The target is a glycosyltransferase from Bacteroides.

Target sequence: KFIEAIPLNRESLSHTDEKDIILCMVAGFRPQKDQDTLIRTMKLLPANYKLWLVGDGVRRSKCEEIAKVEQVEKRVVFWGIRSDIPNILKTADVIIMSSHWEGFGLAAVEGMAAGKPVIASNVPGLAEVVNGYGLLFNKEEAYELAQLIERLFHDENFYIDIASRCKNRALDFDMTIMVENYL

Starting minibinder sequence: DRKQRFFEVLAKFVDNIKESGRFSLDDIDFMLRALSYLRKHGDFSPEDREKIKEMIEFLEKIRQ

Computed backbone of the complex, before any changes:
């Protein structure tokens, strides 16, 4: 499903320009997910970077307030719960996971399957999937995260290499999902 | 080879759960589906097949 998804039309989306660079995280708003770090990272990035936060949860209101305090609220879109995750992932330019831990980092695998570079915190549950394929940053390190993001979008060959490695990694897990879909 | 890599990642996640005690039911359900698939379709050594069985038993137990 994630491999075959069709991107959304960016021009039909409110407040989105074709020139925008879209960062996306799909996760519930729980303390362990630490969307705070992504929001703070936006302050370190140029104005054409936009952040899509997909999901809902107890920390959403606090994250909205952090975006206001950091003066990045116009660049952060809170999507809420969505049923079209594969299409959203295919539309974004990079998928980010800032969690302090994960059981199995399915959201990272899903981003990889959508053909996108994945940047994840170097923590249990994410490192095992991402290390050697995508990019890892030390949890809570907004400056380090910003540097990795900028590198992806200032070095086209690097972007292509990481996206390719991620997509190949997703195949290690995707066979189980594809078999289930055909049965 | 991909199935071997998948198995190895799943084994690490089971170890993470044992060490931390942290898990979600959705993650457990996915891992059980993946291990069931690997047991049915993988060409694993007898040692690895026994490990898969043990992981399934552990995950089933903590899911309840």
């Amino acid at each position: 499903k994630f491999i075959e998804a069709i991107p959304l039309n960016r021009e039909s989306l409110s407040h989105t320009d074709e020139k925008d660079i879209i960062l996306c995280m799909v996760a519930g708003f729980r303390p362990q997910k630490d969307q705070d770090t992504l929001i703070r990272t936006m302050k370190l990035l140029p104005a054409n970077y936009k952040l899509w936060l997909v999901g809902d949860g107890v920390r959403r209101s606090k994250c909205e307030e952090i975006a206001k305090v950091e003066q990045v609220e116009k660049r952060v879109v809170f999507w809420g719960i969505r049923s079209d995750i594969p299409n959203i992932l295919k539309t974004a330019d990079v998928i980010i996971m800032s969690s302090h831990w994960e059981g199995f980092g399915l959201a990272a695998v899903e981003g990889m399957a959508a053909g996108k570079p994945v940047i994840a915190s170097n923590v249990p549950g994410l490192a095992e999937v991402v290390n050697g394929y995508g990019l890892l940053f030390n949890k809570e390190e907004a400056y380090e995260l910003a540097q990795l993001i900028e590198r992806l979008f200032h070095d086209e060959n690097f972007y292509i290499d990481i996206a390719s490695r991620c997509k190949n990694r997703a195949l290690d897990f995707d066979m189980t999902i594809m078999v289930e879909n055909y049965l | 080879d991909r199935k071997q890599r998948f198995f190895e990642v799943l084994a690490k996640f089971v170890d993470n759960i044992k060490e931390s005690g942290r898990f979600s039911l959705d993650d457990i359900d996915f891992m059980l589906r993946a291990l069931s698939y690997l047991r049915k379709h993988g060409d694993f050594s007898p040692e690895d097949r026994e490990k898969i069985k043990e992981m399934i038993e552990f995950l089933e137990k903590i899911r309840q």

All structures and effects on binding described here are computed, with none measured by experiment.

The first candidate carries R2Y+F13S, and the pair is predicted to be tolerated. Both positions lie in the binder's first helix. R2 forms a salt bridge with target D172, hydrogen-bonds to N168 and rests against L171. Tyrosine gives up the polar links and lies against target D172 and M178. Binder F13 sits among target F104, G125, E128 and V129, whereas the much smaller serine only grazes G103 and F104. Binder V9 also gains contact with F104. The phenyl ring may contribute less than its contacts suggest, although the two replacements could be offsetting each other. The starting design remains the incumbent, the best design so far and the basis for the next candidate.

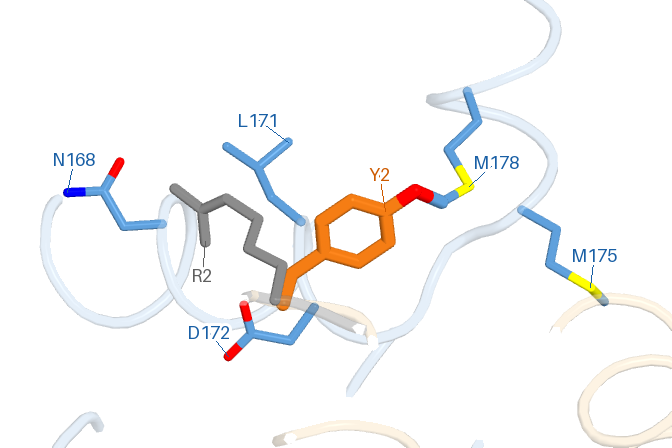
R2Y near target N168, L171, D172 and M178, with the old side chain in gray, the new one in orange and target residues in blue. Each close-up shows one of several predicted models, with close polar atoms joined by dashes; the text follows the consensus of the predictions, so the two can differ.

With Y37F, in the second helix, the modelled interaction is essentially unchanged. Tyrosine lies against target V179, and phenylalanine meets the neighboring M178 instead. Elsewhere, binder F6 picks up M178 while binder L10 loses target F104. Either ring finds a hydrophobic partner, so the hydroxyl seems to matter little here. The incumbent keeps Y37.

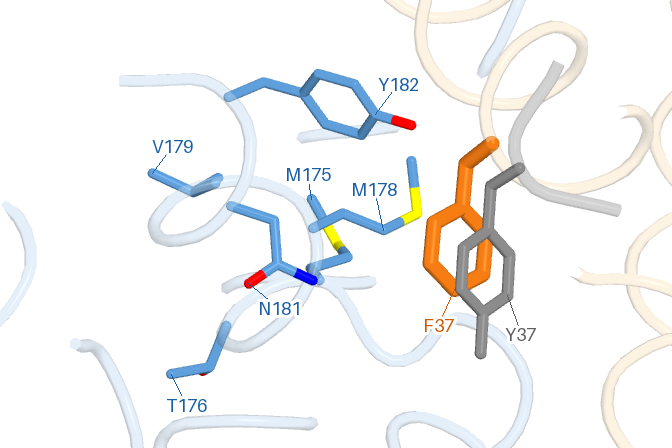
Y37F beside target M175, M178, V179 and Y182.

R5H+V9I is expected to reduce affinity. In the incumbent's first helix, R5 makes a salt bridge with target D172, despite the nearby positive charge of target R169, and V9 touches target F173. The candidate cannot be placed reliably on the target, so its contacts are unknown. A shorter, mostly neutral histidine would be a poor substitute in the salt bridge, and isoleucine might crowd the aromatic ring, but the effects cannot be separated. Neither replacement is kept.

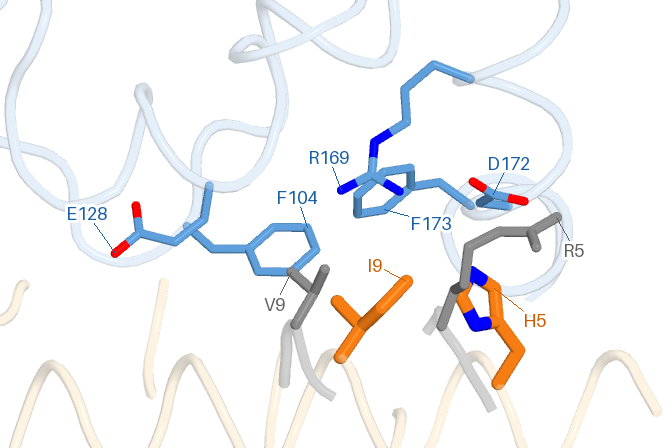
R5H+V9I with target F104, R169, D172 and F173.

The replacement F6D is predicted to be damaging. F6, also in the first helix, makes an aromatic contact with target F173, and with aspartate in its place no dependable binding arrangement emerges. A likely reason is that a nonpolar contact is exchanged for a charge that is costly to bury, close to the acidic target residue D172. F6 stays.

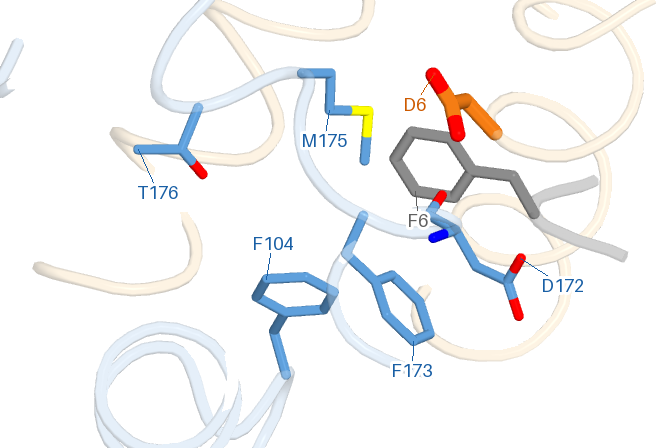
F6D near target D172, F173 and M175.

R2H leaves the expected affinity about where it was. Histidine loses the arginine's hydrogen bonding to target N168, but it stays against L171 and D172 and exchanges the salt bridge to D172 for a hydrogen bond. Together with the earlier tyrosine candidate, this suggests that binder position 2 does not depend on a positive charge. With no gain to carry forward, the incumbent retains R2.

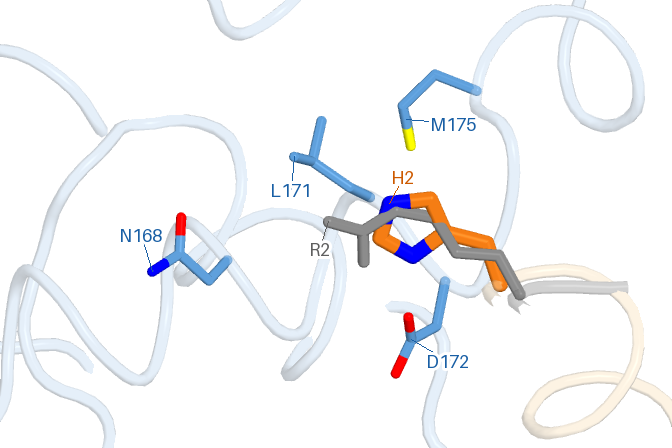
R2H alongside target N168, L171 and D172.

When K12D is introduced, the modelled interaction gets weaker. K12 extends from the first helix to lie against target E128. The aspartate candidate has no trustworthy position on the target, so the explanation rests on chemistry. Although the lysine makes no salt bridge in the model, reversing its charge would put two carboxylates close together, and they probably repel. The replacement is discarded.

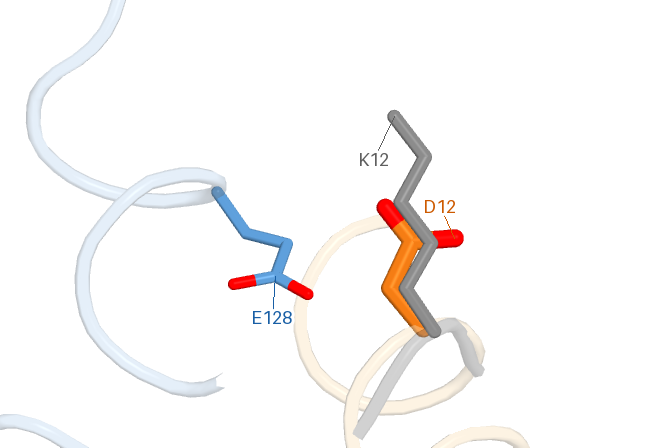
K12D and target E128.

F13Q is predicted to be strongly advantageous. Glutamine keeps the phenylalanine's contacts with target F104, G125 and E128, gives up V129, and adds hydrogen bonds to the backbone of F104 and G125. Binder V9 also gains target F104, and binder Y37 gains target M175. Both F104 and G125 lie in loops, where backbone polar groups are often left without partners. A phenyl ring can only cover such groups, whereas an amide can both donate and accept hydrogen bonds. Glutamine appears to have a suitable reach and shape for this, which the short serine tried earlier lacks. This candidate becomes the incumbent.

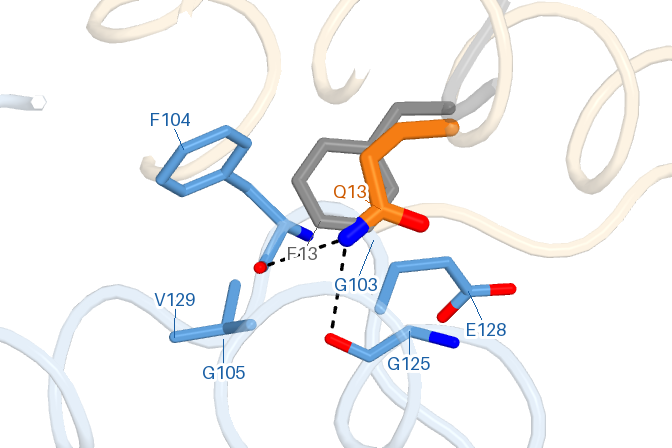
F13Q among target F104, G125, E128 and V129.

With V9F, the modelled interaction gets much weaker. The incumbent's V9 touches both F104 and F173 of the target, while the phenylalanine candidate yields no reliable complex. The space beside those rings probably accommodates valine but not a further aromatic group. The earlier loss with R5H+V9I is compatible with such a size limit, though it does not establish one. V9 is retained.

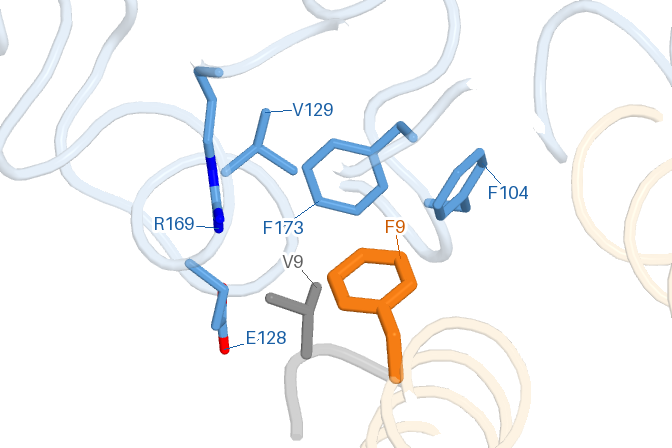
V9F with target F104, V129 and F173.

Q13H is expected to reduce affinity sharply. Like glutamine, histidine hydrogen-bonds to the backbone of target F104 and G125 and lies against those residues and E128, and it also touches G103. The contacts therefore do not explain the loss. A rigid imidazole may make these bonds with poorer geometry than a flexible amide, but that is conjecture. Sharing the same partners evidently does not make two side chains equivalent, and Q13 stays.

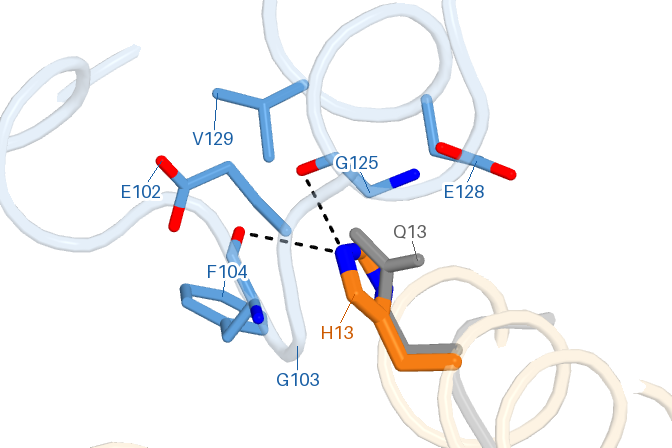
Q13H among target G103, F104, G125 and E128.

The candidate F23Y+H41N is expected to enhance affinity. Binder position 23, in the loop between the helices, only brushes target W101 with either ring. Position 41, in the second helix, has no persistent target contact as either histidine or asparagine in this comparison. The contacts offer no explanation for the gain, and neither replacement can be credited alone. Both pass into the new incumbent.

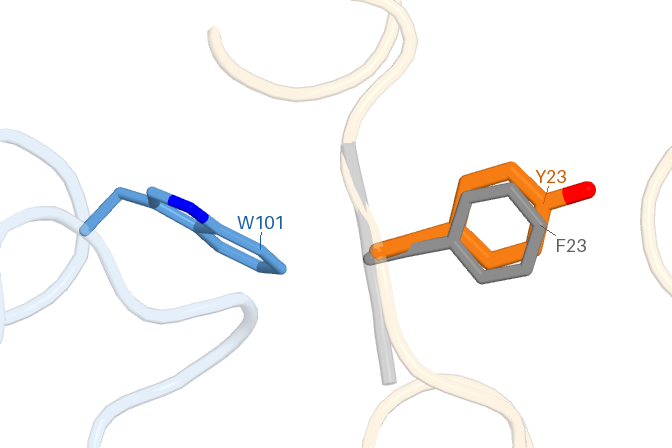
F23Y next to target W101.

S24E makes the modelled interaction stronger. Serine at this binder loop position has no lasting contact with the target. Glutamate forms salt bridges with target R30 and K33, hydrogen-bonds to Q32 and lies against W101. Its length and negative charge appear to recruit a basic patch that serine cannot engage. It also approaches the like charge of target E102, a cost that the new attractions seem to outweigh. E24 is carried forward.

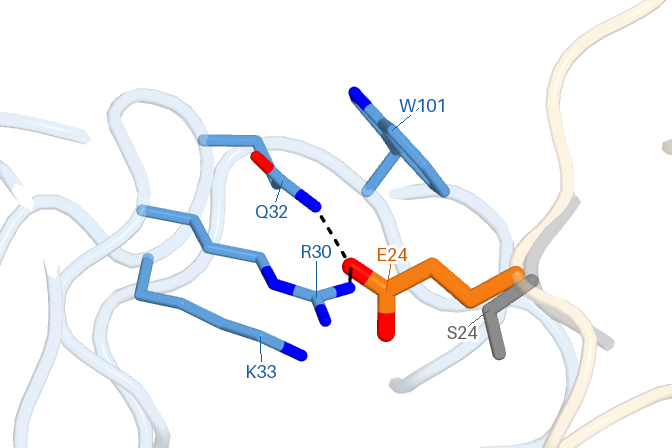
S24E with target R30, Q32, K33 and W101.

In the second helix, D27W is predicted to be severely damaging. The incumbent's D27 touches target G103 and hydrogen-bonds to its backbone, while sitting close to the acidic E102. Tryptophan spreads across target W101, E102 and G103 without that hydrogen bond, and other contacts shift. Binder E24 loses its links to target Q32 and K33. Binder Q13 no longer nestles against G125, though it gains a hydrogen bond to the G103 backbone, and binder V9 gains target E128. The bulky indole seems to win its own contacts by displacing more valuable ones nearby. The incumbent is unchanged.

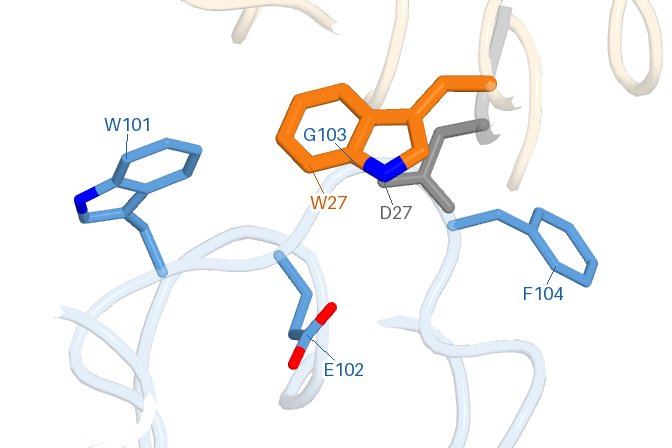
D27W beside target W101, E102, G103 and F104.

The binder replacement R33Q is predicted to be tolerated. Arginine at this second-helix position makes only glancing contact with target M175, and glutamine settles against it more fully. Neither the closer contact nor the loss of charge has an evident net effect, which suggests a peripheral position. The binder keeps R33.

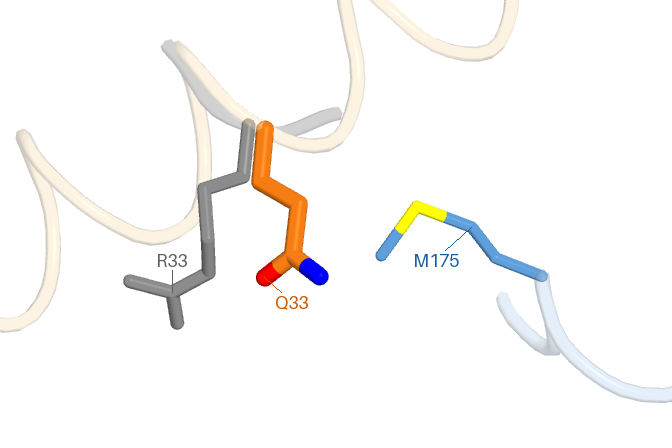
Binder R33Q and target M175.

With D27A, the modelled interaction gets stronger. Alanine gives up the aspartate's hydrogen bond to the backbone of target G103, but it fits against G103 and F104 and brings no negative charge toward E102. Binder E24 now touches G103 and takes over the bonding to its backbone, while binder F6 loses contact with F104. Relief of charge repulsion is a plausible source of the gain. Tryptophan also removes the charge, so the position seems to need a side chain that is small as well as neutral. D27A joins the incumbent.

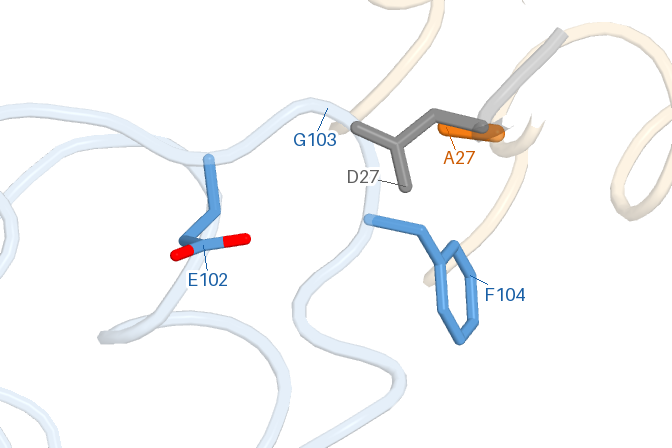
D27A beside target E102, G103 and F104.

R2W+K3S, at the start of the first helix, is expected to reduce affinity. Tryptophan lies against target D172 and M178 but lacks the arginine's salt bridge to D172, its hydrogen bonding to N168 and its contact with L171. Serine loses the contact that binder K3 makes with M178. A new hydrogen bond from binder Y37 to the backbone of target V179 apparently does not compensate. Since position 2 accepts other rings in earlier candidates, the loss could stem from the greater bulk of tryptophan, the removal of K3, or both. The pair is not adopted.

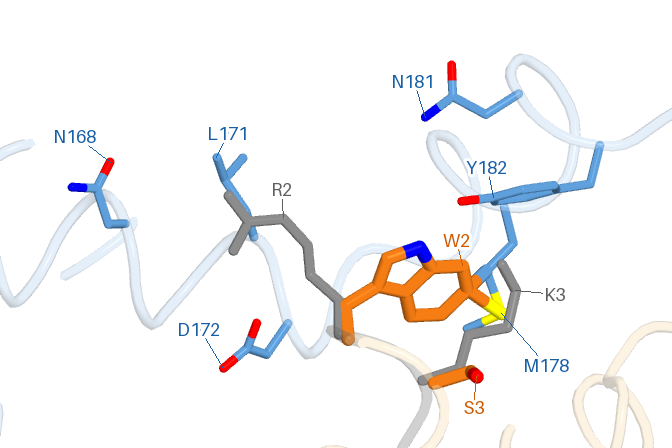
R2W+K3S near target N168, L171, D172 and M178.

The best design overall carries F13Q+F23Y+S24E+D27A+H41N. It is predicted to bind much more strongly than the starting design, and its interface is modelled with confidence.

Final sequence: DRKQRFFEVLAKQVDNIKESGRYELDAIDFMLRALSYLRKNGDFSPEDREKIKEMIEFLEKIRQ

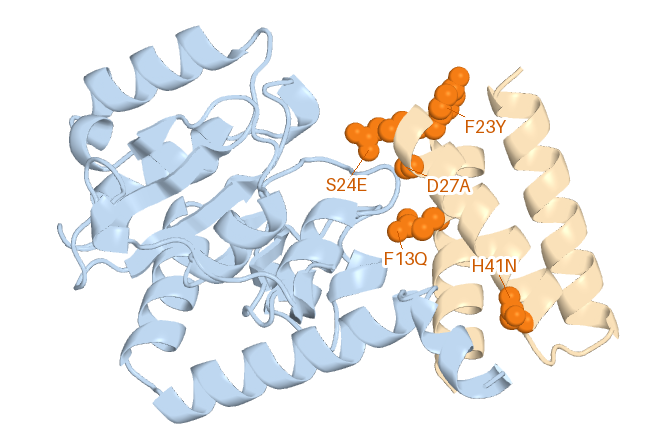
The whole final complex, with the target in pale blue, the binder in pale orange and the side chains that differ from the start as orange spheres.

The predictions favor a binder that combines hydrophobic cover with well-placed polar groups. Binder F6, V9, L10, F30 and M31 cover the target surface formed by F104, L106, F173 and M175. The clearest preference is for glutamine at position 13, bonded to the backbone of target F104 and G125. Position 24 favors glutamate facing target R30, Q32 and K33, and position 27 favors a small, neutral side chain against target G103. Y23 and N41 are supported only as a pair, although in the final model N41 touches target M178 and hydrogen-bonds to Y182. Binder R2 and R5 pair with target D172, and K12 and N16 meet target E128. Positions 2, 33 and 37 allow some variation.

The predictions disfavor aspartate at binder positions 6, 12 and 27, each near an acidic target residue, along with large aromatic groups at 9 and 27 and histidine in place of Q13. They also disfavor R5H+V9I and R2W+K3S, both of which remove an arginine paired with target D172, though the responsible replacement in each remains unresolved.